Client: The target is cell wall mannoprotein 1 from Aspergillaceae: MIAKQLLAVLLSIGVSASPLALRDASTVLADLSSISDHLSTLSTTVANFDGTLTGAVSVQQDEMTLSDALNKTVIDLTASPVFGAAESTSVTKAVTGLETSIVTVLDKIIGKKSSFASAGVTSVVLSDLQALQGLTDDLSTQLQRKVTAGDASTIASEAAQLDAVYAVAISAFS

The starting minibinder is: QESEDDEEEEEELKELLEKLKRLDKRPKKKQKEDKSKKQKKYRKKILGNLKELIFVIEKKLKELQ

Structure prediction before any mutation:
């Protein structure tokens, strides 16, 4: 009698543990949406950057907020099971949108090089670009492990394109 | 007259430095929560980037003194 009740409790606990112990596609999609929002904020801050140290602090704050969101997404992906086909499609579409947003931010940073130099923060921006590239590559690697093979190929191609844009930005600040 | 401009800039830089020091505490708190060697490495890089900006502001502040 007691052994049957313990087995039923263990099976019930195992079934109901999913929302607390694992991440899912809805969590990762919310994370990607958060990254998109922080990219938009950083883009606006860089577009308005005036070459002052006050402005440079605002850019750094937005960069740190973006970096935290990227790191959280990598953590959540590591704890996530492999996505189904529909989930893989939704995630990959969101990632393609992030690629466009990252290219936009990198282009704006490059366009503000002389303003960053006037503020005396060229080496800080270089370090930020290198850190963001690393986080972006980690995100891509983890995404490729969780999506369909076709979507993984799309994400890998987009990461290679982003690395080329990062290389241009890093060279501009070197 | 010139003293007033330097005094205002010095005050602004001190306020920026205080803001940056609050931001510096955030990565340190999250670094204690990191579970993997890879995440600790990235957290250290983010902290290093912030400290470099703090150094730039401290250097500017020293020039005003």
């Amino acid at each position: 009698m007691i052994a049957k009740q313990l087995l039923a409790v263990l099976l019930s606990i195992g079934v109901s543990a999913s929302p607390l112990a694992l991440r899912d596609a809805s969590t990762v999609l919310a994370d990607l949406s958060s990254i998109s929002d922080h990219l938009s904020t950083l883009s606006t801050t860089v577009a308005n950057f005036d070459g002052t140290l006050t402005g440079a602090v605002s850019v750094q704050q937005d960069e740190m907020t973006l970096s935290d969101a990227l790191n959280k997404t990598v953590i959540d992906l590591t704890a996530s099971p492999v996505f189904g086909a529909a989930e893989s499609t939704s995630v990959t579409k969101a990632v393609t949108g992030l690629e466009t947003s990252i290219v936009t931010v990198l282009d704006k940073i490059i366009g503000k090089k002389s303003s960053f130099a006037s503020a005396g923060v060229t080496s800080v921006v270089l370090s930020d670009l290198q850190a963001l590239q690393g986080l972006t590559d980690d995100l891509s690697t983890q995404l490729q492990r969780k999506v369909t093979a076709g979507d993984a190929s799309t994400i890998a191609s987009e990461a290679a394109q982003l690395d080329a844009v990062y290389a241009v930005a890093i060279s501009a600040f070197s | 007259q010139e003293s007033e401009d330097d005094e205002e800039e010095e005050e602004e830089l001190k306020e920026l430095l205080e803001k940056l020091k609050r931001l510096d505490k955030r990565p340190k708190k999250k670094q204690k929560e990191d579970k993997s060697k890879k995440q600790k490495k990235y957290r250290k890089k983010i902290l290093g980037n912030l400290k470099e900006l703090i150094f730039v502001i401290e250097k500017k502040l020293k020039e005003l003194q």

Consultant: All structures and binding changes discussed here are computed predictions, not experimental observations.

Client: Is the L20I/Q39S variant predicted to be a stronger binder?

Consultant: Yes, stronger, and it becomes the parent sequence for the next round. Binder I20 rests on target V57, as leucine did. In the binder's loop, the shorter S39 gives up glutamine's contact with target I75 and only grazes N71 and its surroundings. Binder I46 and V56 newly reach target A131 and L53, respectively, which may explain the gain.

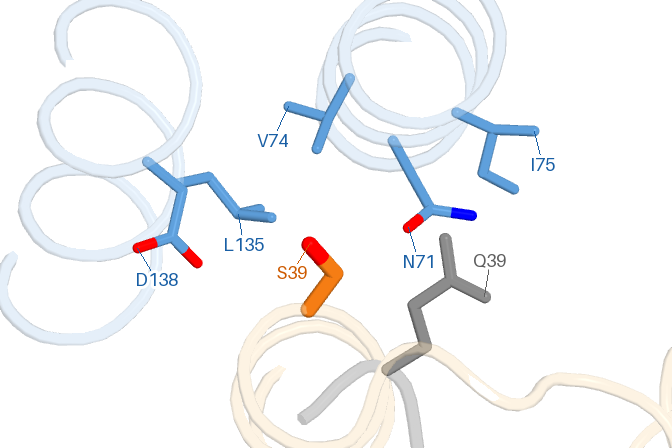
Q39S near target N71, V74, I75, L135 and D138, with the old side chain gray, the new one orange and target residues blue. The close-ups each come from a single predicted structure, whose polar contacts are dashed; a bond that most other predictions lack is treated as absent in the text.

Client: Is Y42L/K45Y/I57T a gain or a loss for binding, in your view?

Consultant: A predicted gain, so all three stay. The pose shifts, and position 42 on the binder's second helix moves from target A131, G134 and L135 to S67 and N71. Y45 only brushes target S127 and A131, losing lysine's hydrogen bond to Q130, while T57 keeps contact with target L53. Binder D34 reaches target I75, but binder R43 loses its salt bridge to target D68. The new seating may matter more than any single contact.

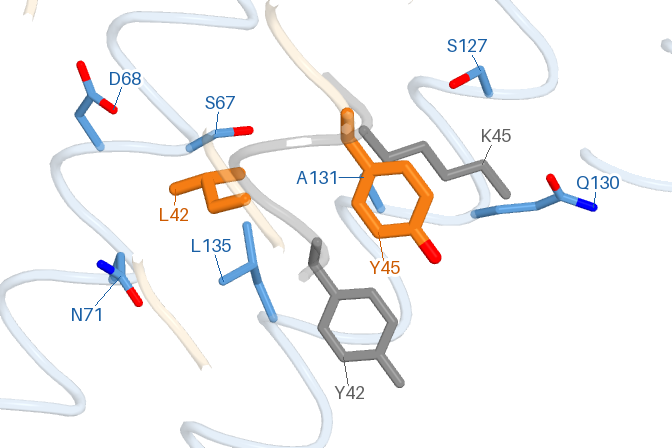
Y42L/K45Y with target S67, N71, Q130, A131 and L135.

Client: Is binding lower or higher after L16F/D34S?

Consultant: Far lower in the prediction, so the parent sequence stands. L16, on the binder's first helix, nestles against target L53, T54 and V57, and D34 touches target I75. The variant cannot be placed reliably. Phenylalanine may be too bulky for leucine's site, though D34S could also contribute.

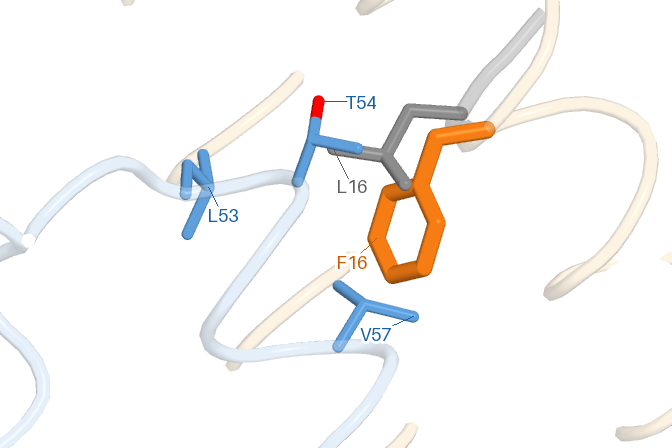
L16F laid onto the earlier pose, beside target L53, T54 and V57.

Client: Does D34E/K38R/S39D represent an improvement in binding?

Consultant: No, a large predicted regression, and it is dropped. In the binder's loop, E34 loses target I75. R38 keeps lysine's salt bridge to target D138 and adds contact with N71 and V74, while D39 keeps serine's hydrogen bond to N71. These modest changes do not explain so large a loss.

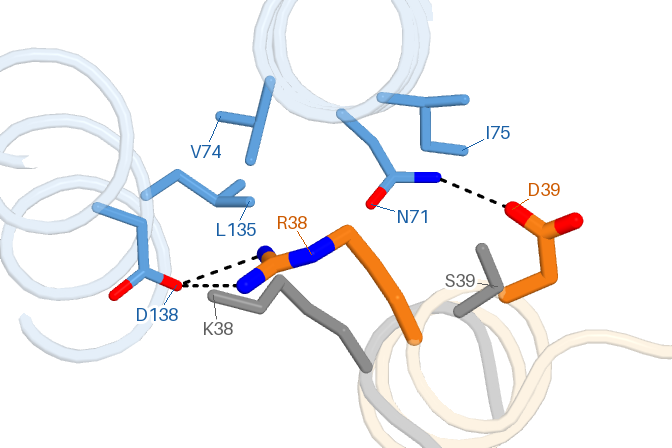
K38R/S39D among target N71, V74, I75, L135 and D138.

Client: Suppose someone swapped in P27V/R43Y. Would that be an upgrade?

Consultant: Yes, a large predicted upgrade, and this is the new parent sequence. Neither old residue holds the target consistently, nor does Y43, and V27 only skims target M64. Binder K38 trades contact with target D138 for I75, and binder Y45 settles against target A131. Proline lacks the backbone hydrogen that helices rely on, so removing it may steady the first helix, but the two substitutions cannot be separated.

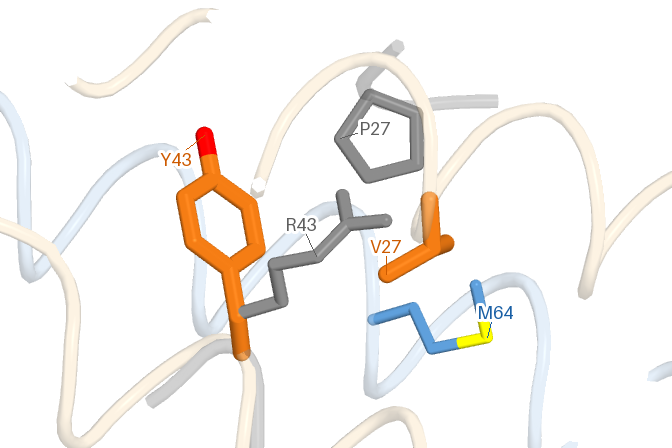
P27V/R43Y, with target M64.

Client: Is the L16F/N49H variant a stronger binder?

Consultant: No, it is predicted to be far weaker, with no dependable pose, and is discarded. Binder N49 lies against target V124 and hydrogen-bonds to S127 and D128, an arrangement a histidine ring may not reproduce. L16F has now appeared twice with this outcome, making it the common suspect and leaving the effect of N49H unclear.

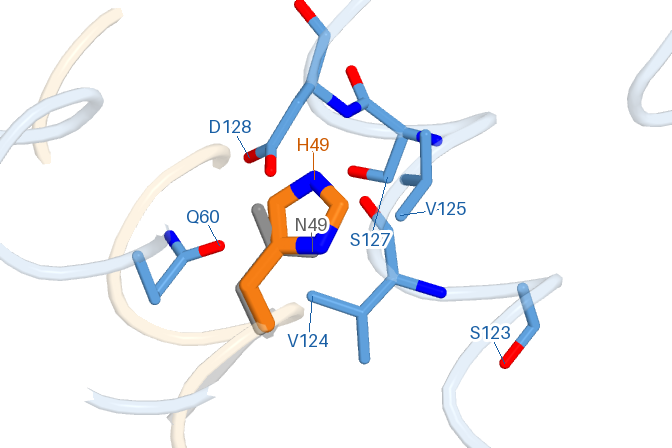
N49H laid onto the earlier pose, near target Q60, V124, S127 and D128.

Client: Would you call K60R/K62R a gain or a loss?

Consultant: Neither; a predicted wash, so the parent sequence stays. Both substitutions keep the positive charge near the end of the binder's second helix. K60 only grazes target L53, and K62 and both arginines make no lasting contact. Binder Y45 picks up hydrogen bonds to target E63 and S67, without evident benefit.

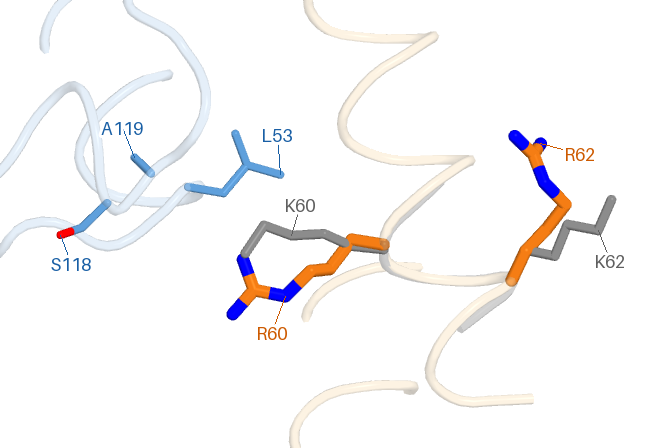
K60R/K62R, with target L53, S118 and A119.

Client: Is binding lower or higher after L16E/K38R/E52Q?

Consultant: Much lower, as modelled, and none is kept. E16 hydrogen-bonds to target T54 and still touches V57, but loses L53. R38 adds a salt bridge to target D138, and Q52 lies on target V124 as glutamate did. A charge on a largely nonpolar patch is probably costly, although K38R also featured in an earlier large loss.

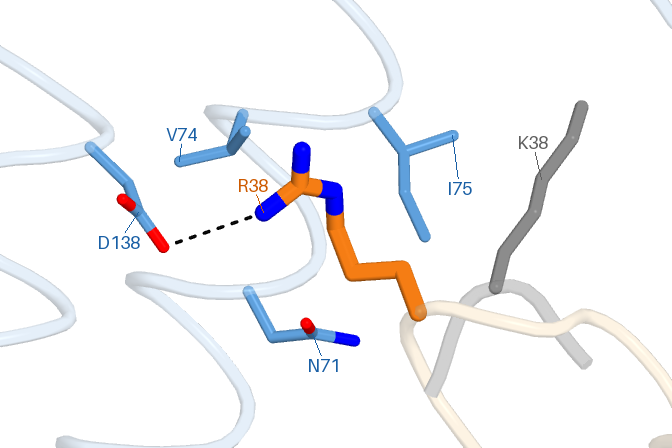
K38R with target N71, V74, I75 and D138.

Client: Does E10I/K19Y/I46Y represent an improvement?

Consultant: Yes, a predicted improvement, and all three carry forward. Binder Y19 keeps lysine's hydrogen bond to target Q61 and lays its ring against V57 and Q61. Where I46 touched only target M64, Y46 spans M64, S67 and D68, hydrogen-bonding to D68 and to the backbone there. Tyrosine plausibly suits these mixed surfaces by pairing a broad ring with a hydroxyl. Position 10 stays off the interface, and no substitution can be credited alone.

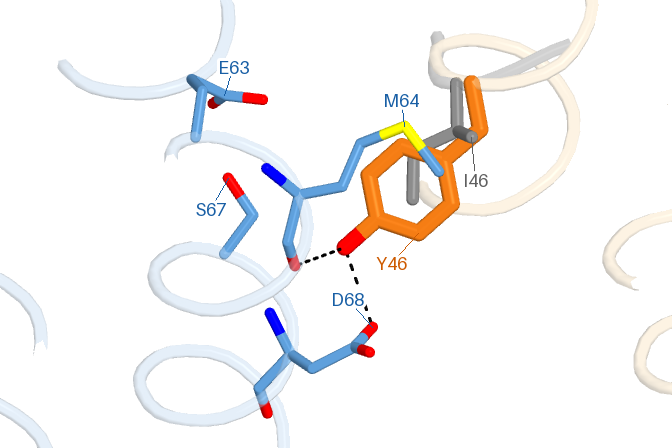
I46Y beside target E63, M64, S67 and D68.

Client: Would swapping in Q1N/V56A be an upgrade?

Consultant: No, more of a wash in the prediction, so the parent sequence is retained. The binder's first residue does not engage the target either way. V56 leans on target L53, whereas the smaller alanine only brushes L53 and G120, suggesting that this contact contributes little.

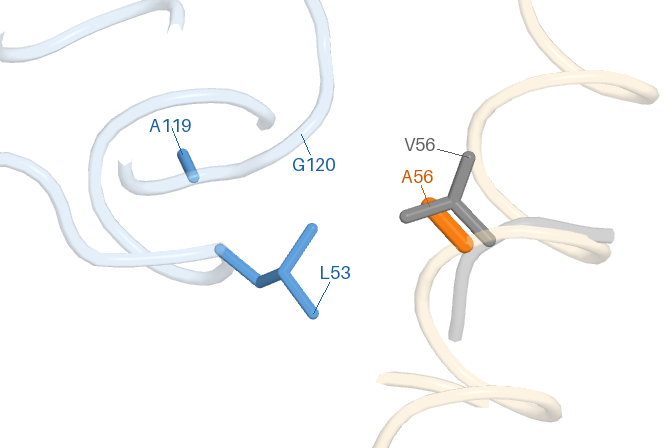
V56A near target L53, A119 and G120.

Client: Is the K51E/E58R variant a stronger binder?

Consultant: No, it is expected to bind about as well, and is not adopted. Both substitutions reverse a charge on the binder's second helix, but neither position engages the target before or after, which probably explains the indifference.

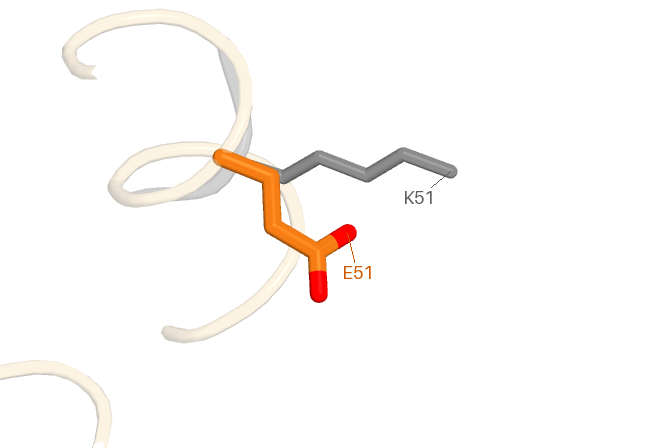
K51E, with no target residue close enough to draw.

Client: And is S36G/E58R a gain or a loss?

Consultant: Seemingly neither, going by the prediction, and the parent sequence holds. Glycine can make the binder's loop more flexible, but position 36, like 58, has no stable partner on the target with either residue.

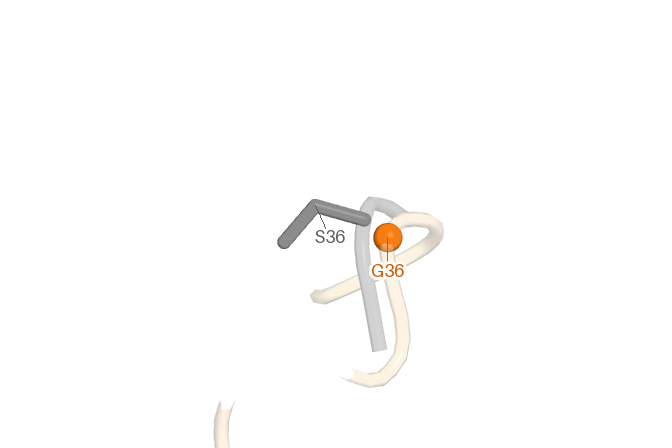
S36G, with no target residue within drawing range.

Client: Is binding lower or higher after I20V/K30R?

Consultant: Essentially the same, as computed, so neither is kept. Binder V20 still meets target V57 despite being smaller. R30 turns lysine's faint contact with target D68 into a salt bridge, yet the pair brings no net gain, perhaps because exposed charges are already well satisfied by water.

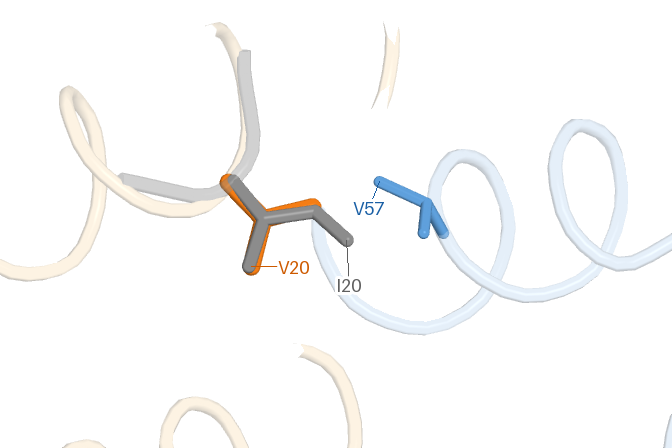
I20V against target V57.

Client: Does S39Q/Y45L represent an improvement?

Consultant: No, predicted binding is neither better nor worse, and the parent sequence remains. Binder Q39 keeps the hydrogen bond to target N71 and adds one to D68. L45 retains target A131 but forfeits tyrosine's hydrogen bonds to E63 and D128, and binder N49 loses its bond to target Q60. Either the changes offset each other or these bonds matter little.

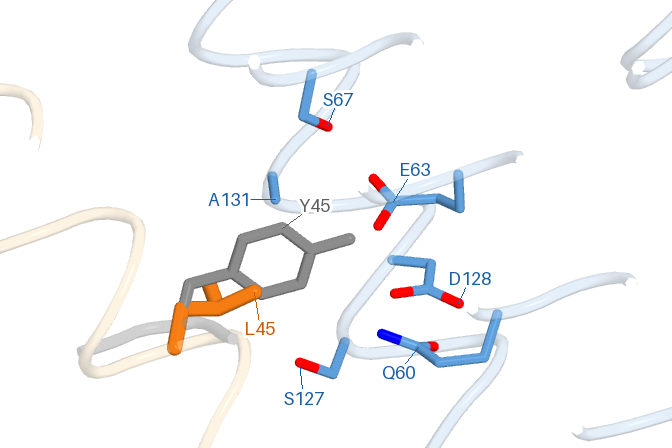
Y45L among target E63, S127, D128 and A131.

Client: Suppose someone swapped in E7K/Y19K/V56A. An upgrade?

Consultant: No, a predicted wash, and it is set aside. Binder position 7 lies outside the interface, and A56 again loosens contact with target L53. K19 loses the ring's contact with target V57 but still hydrogen-bonds to Q61, so the ring appears dispensable.

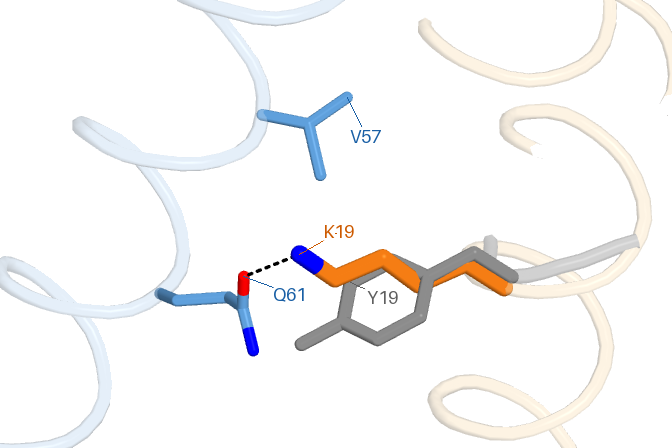
Y19K beside target V57 and Q61.

Client: Is the L16D/L42F/L53H variant a stronger binder?

Consultant: No, it is predicted to be far weaker and is dropped. Binder L16 and L53 both cover target V57, with the latter also reaching Q60 and V124. Their polar replacements lose hold of the target, and the binder adopts a different pose. F42 leaves target S67 and N71 for the vacated patch around L53, V57 and V124. Losing both leucines probably removes the nonpolar anchor.

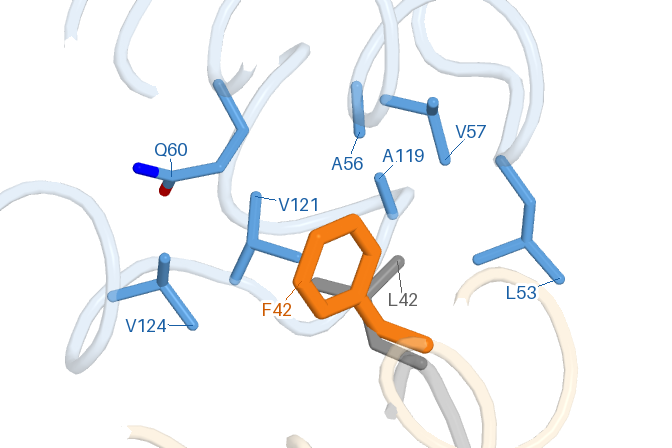
L42F with the old binder laid onto the new pose, near target L53, V57, Q60 and V124.

Client: Is Y19H/Y46Q a gain or a loss?

Consultant: A wash, by the prediction, so the parent sequence is unchanged. Binder H19 preserves the hydrogen bond to target Q61. Q46 still lies against target M64 and hydrogen-bonds to S67 and D68, so glutamine seems able to do much of tyrosine's job.

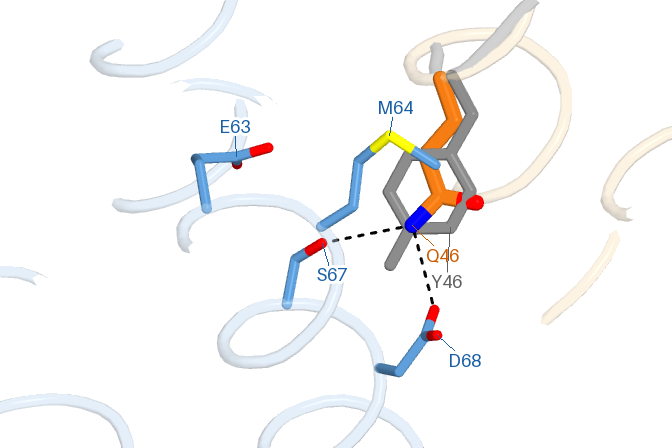
Y46Q with target E63, M64, S67 and D68.

Client: Which design is best overall?

Consultant: The one from round nine, combining E10I/K19Y/L20I/P27V/Q39S/Y42L/R43Y/K45Y/I46Y/I57T. It has a confidently modelled interface and is predicted to bind far better than the start.

Its sequence is: QESEDDEEEIEELKELLEYIKRLDKRVKKKQKEDKSKKSKKLYKYYLGNLKELIFVTEKKLKELQ

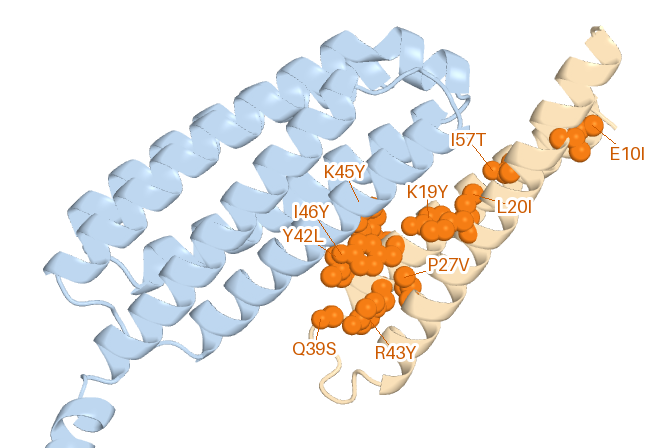
The final complex, with the target pale blue, the binder pale orange and side chains that differ from the start as orange spheres.

Client: What does this target want from a binder?

Consultant: The predictions favor nonpolar side chains over target L53, V57, M64 and V124, supplied by binder L13, L16, I20, L50 and L53, with valine also tolerated at 20. Around them, they favor hydrogen bonding: binder position 19 to target Q61, through tyrosine, lysine or histidine; position 46 to target D68, through tyrosine or glutamine; and N49 to target Q60, S127 and D128. Binder L42 and serine or glutamine at 39 meet target N71, while tyrosine or leucine at 45 covers target A131. The largest predicted gain comes with P27V/R43Y, which scarcely contacts the target.

The predictions argue against aromatic or acidic residues at binder position 16, since every such variant fares far worse, though always alongside other substitutions. K38R and histidine at binder 49 or 53 appear only in large predicted losses and deserve caution. Extra salt bridges and charge swaps away from the interface bring no predicted reward.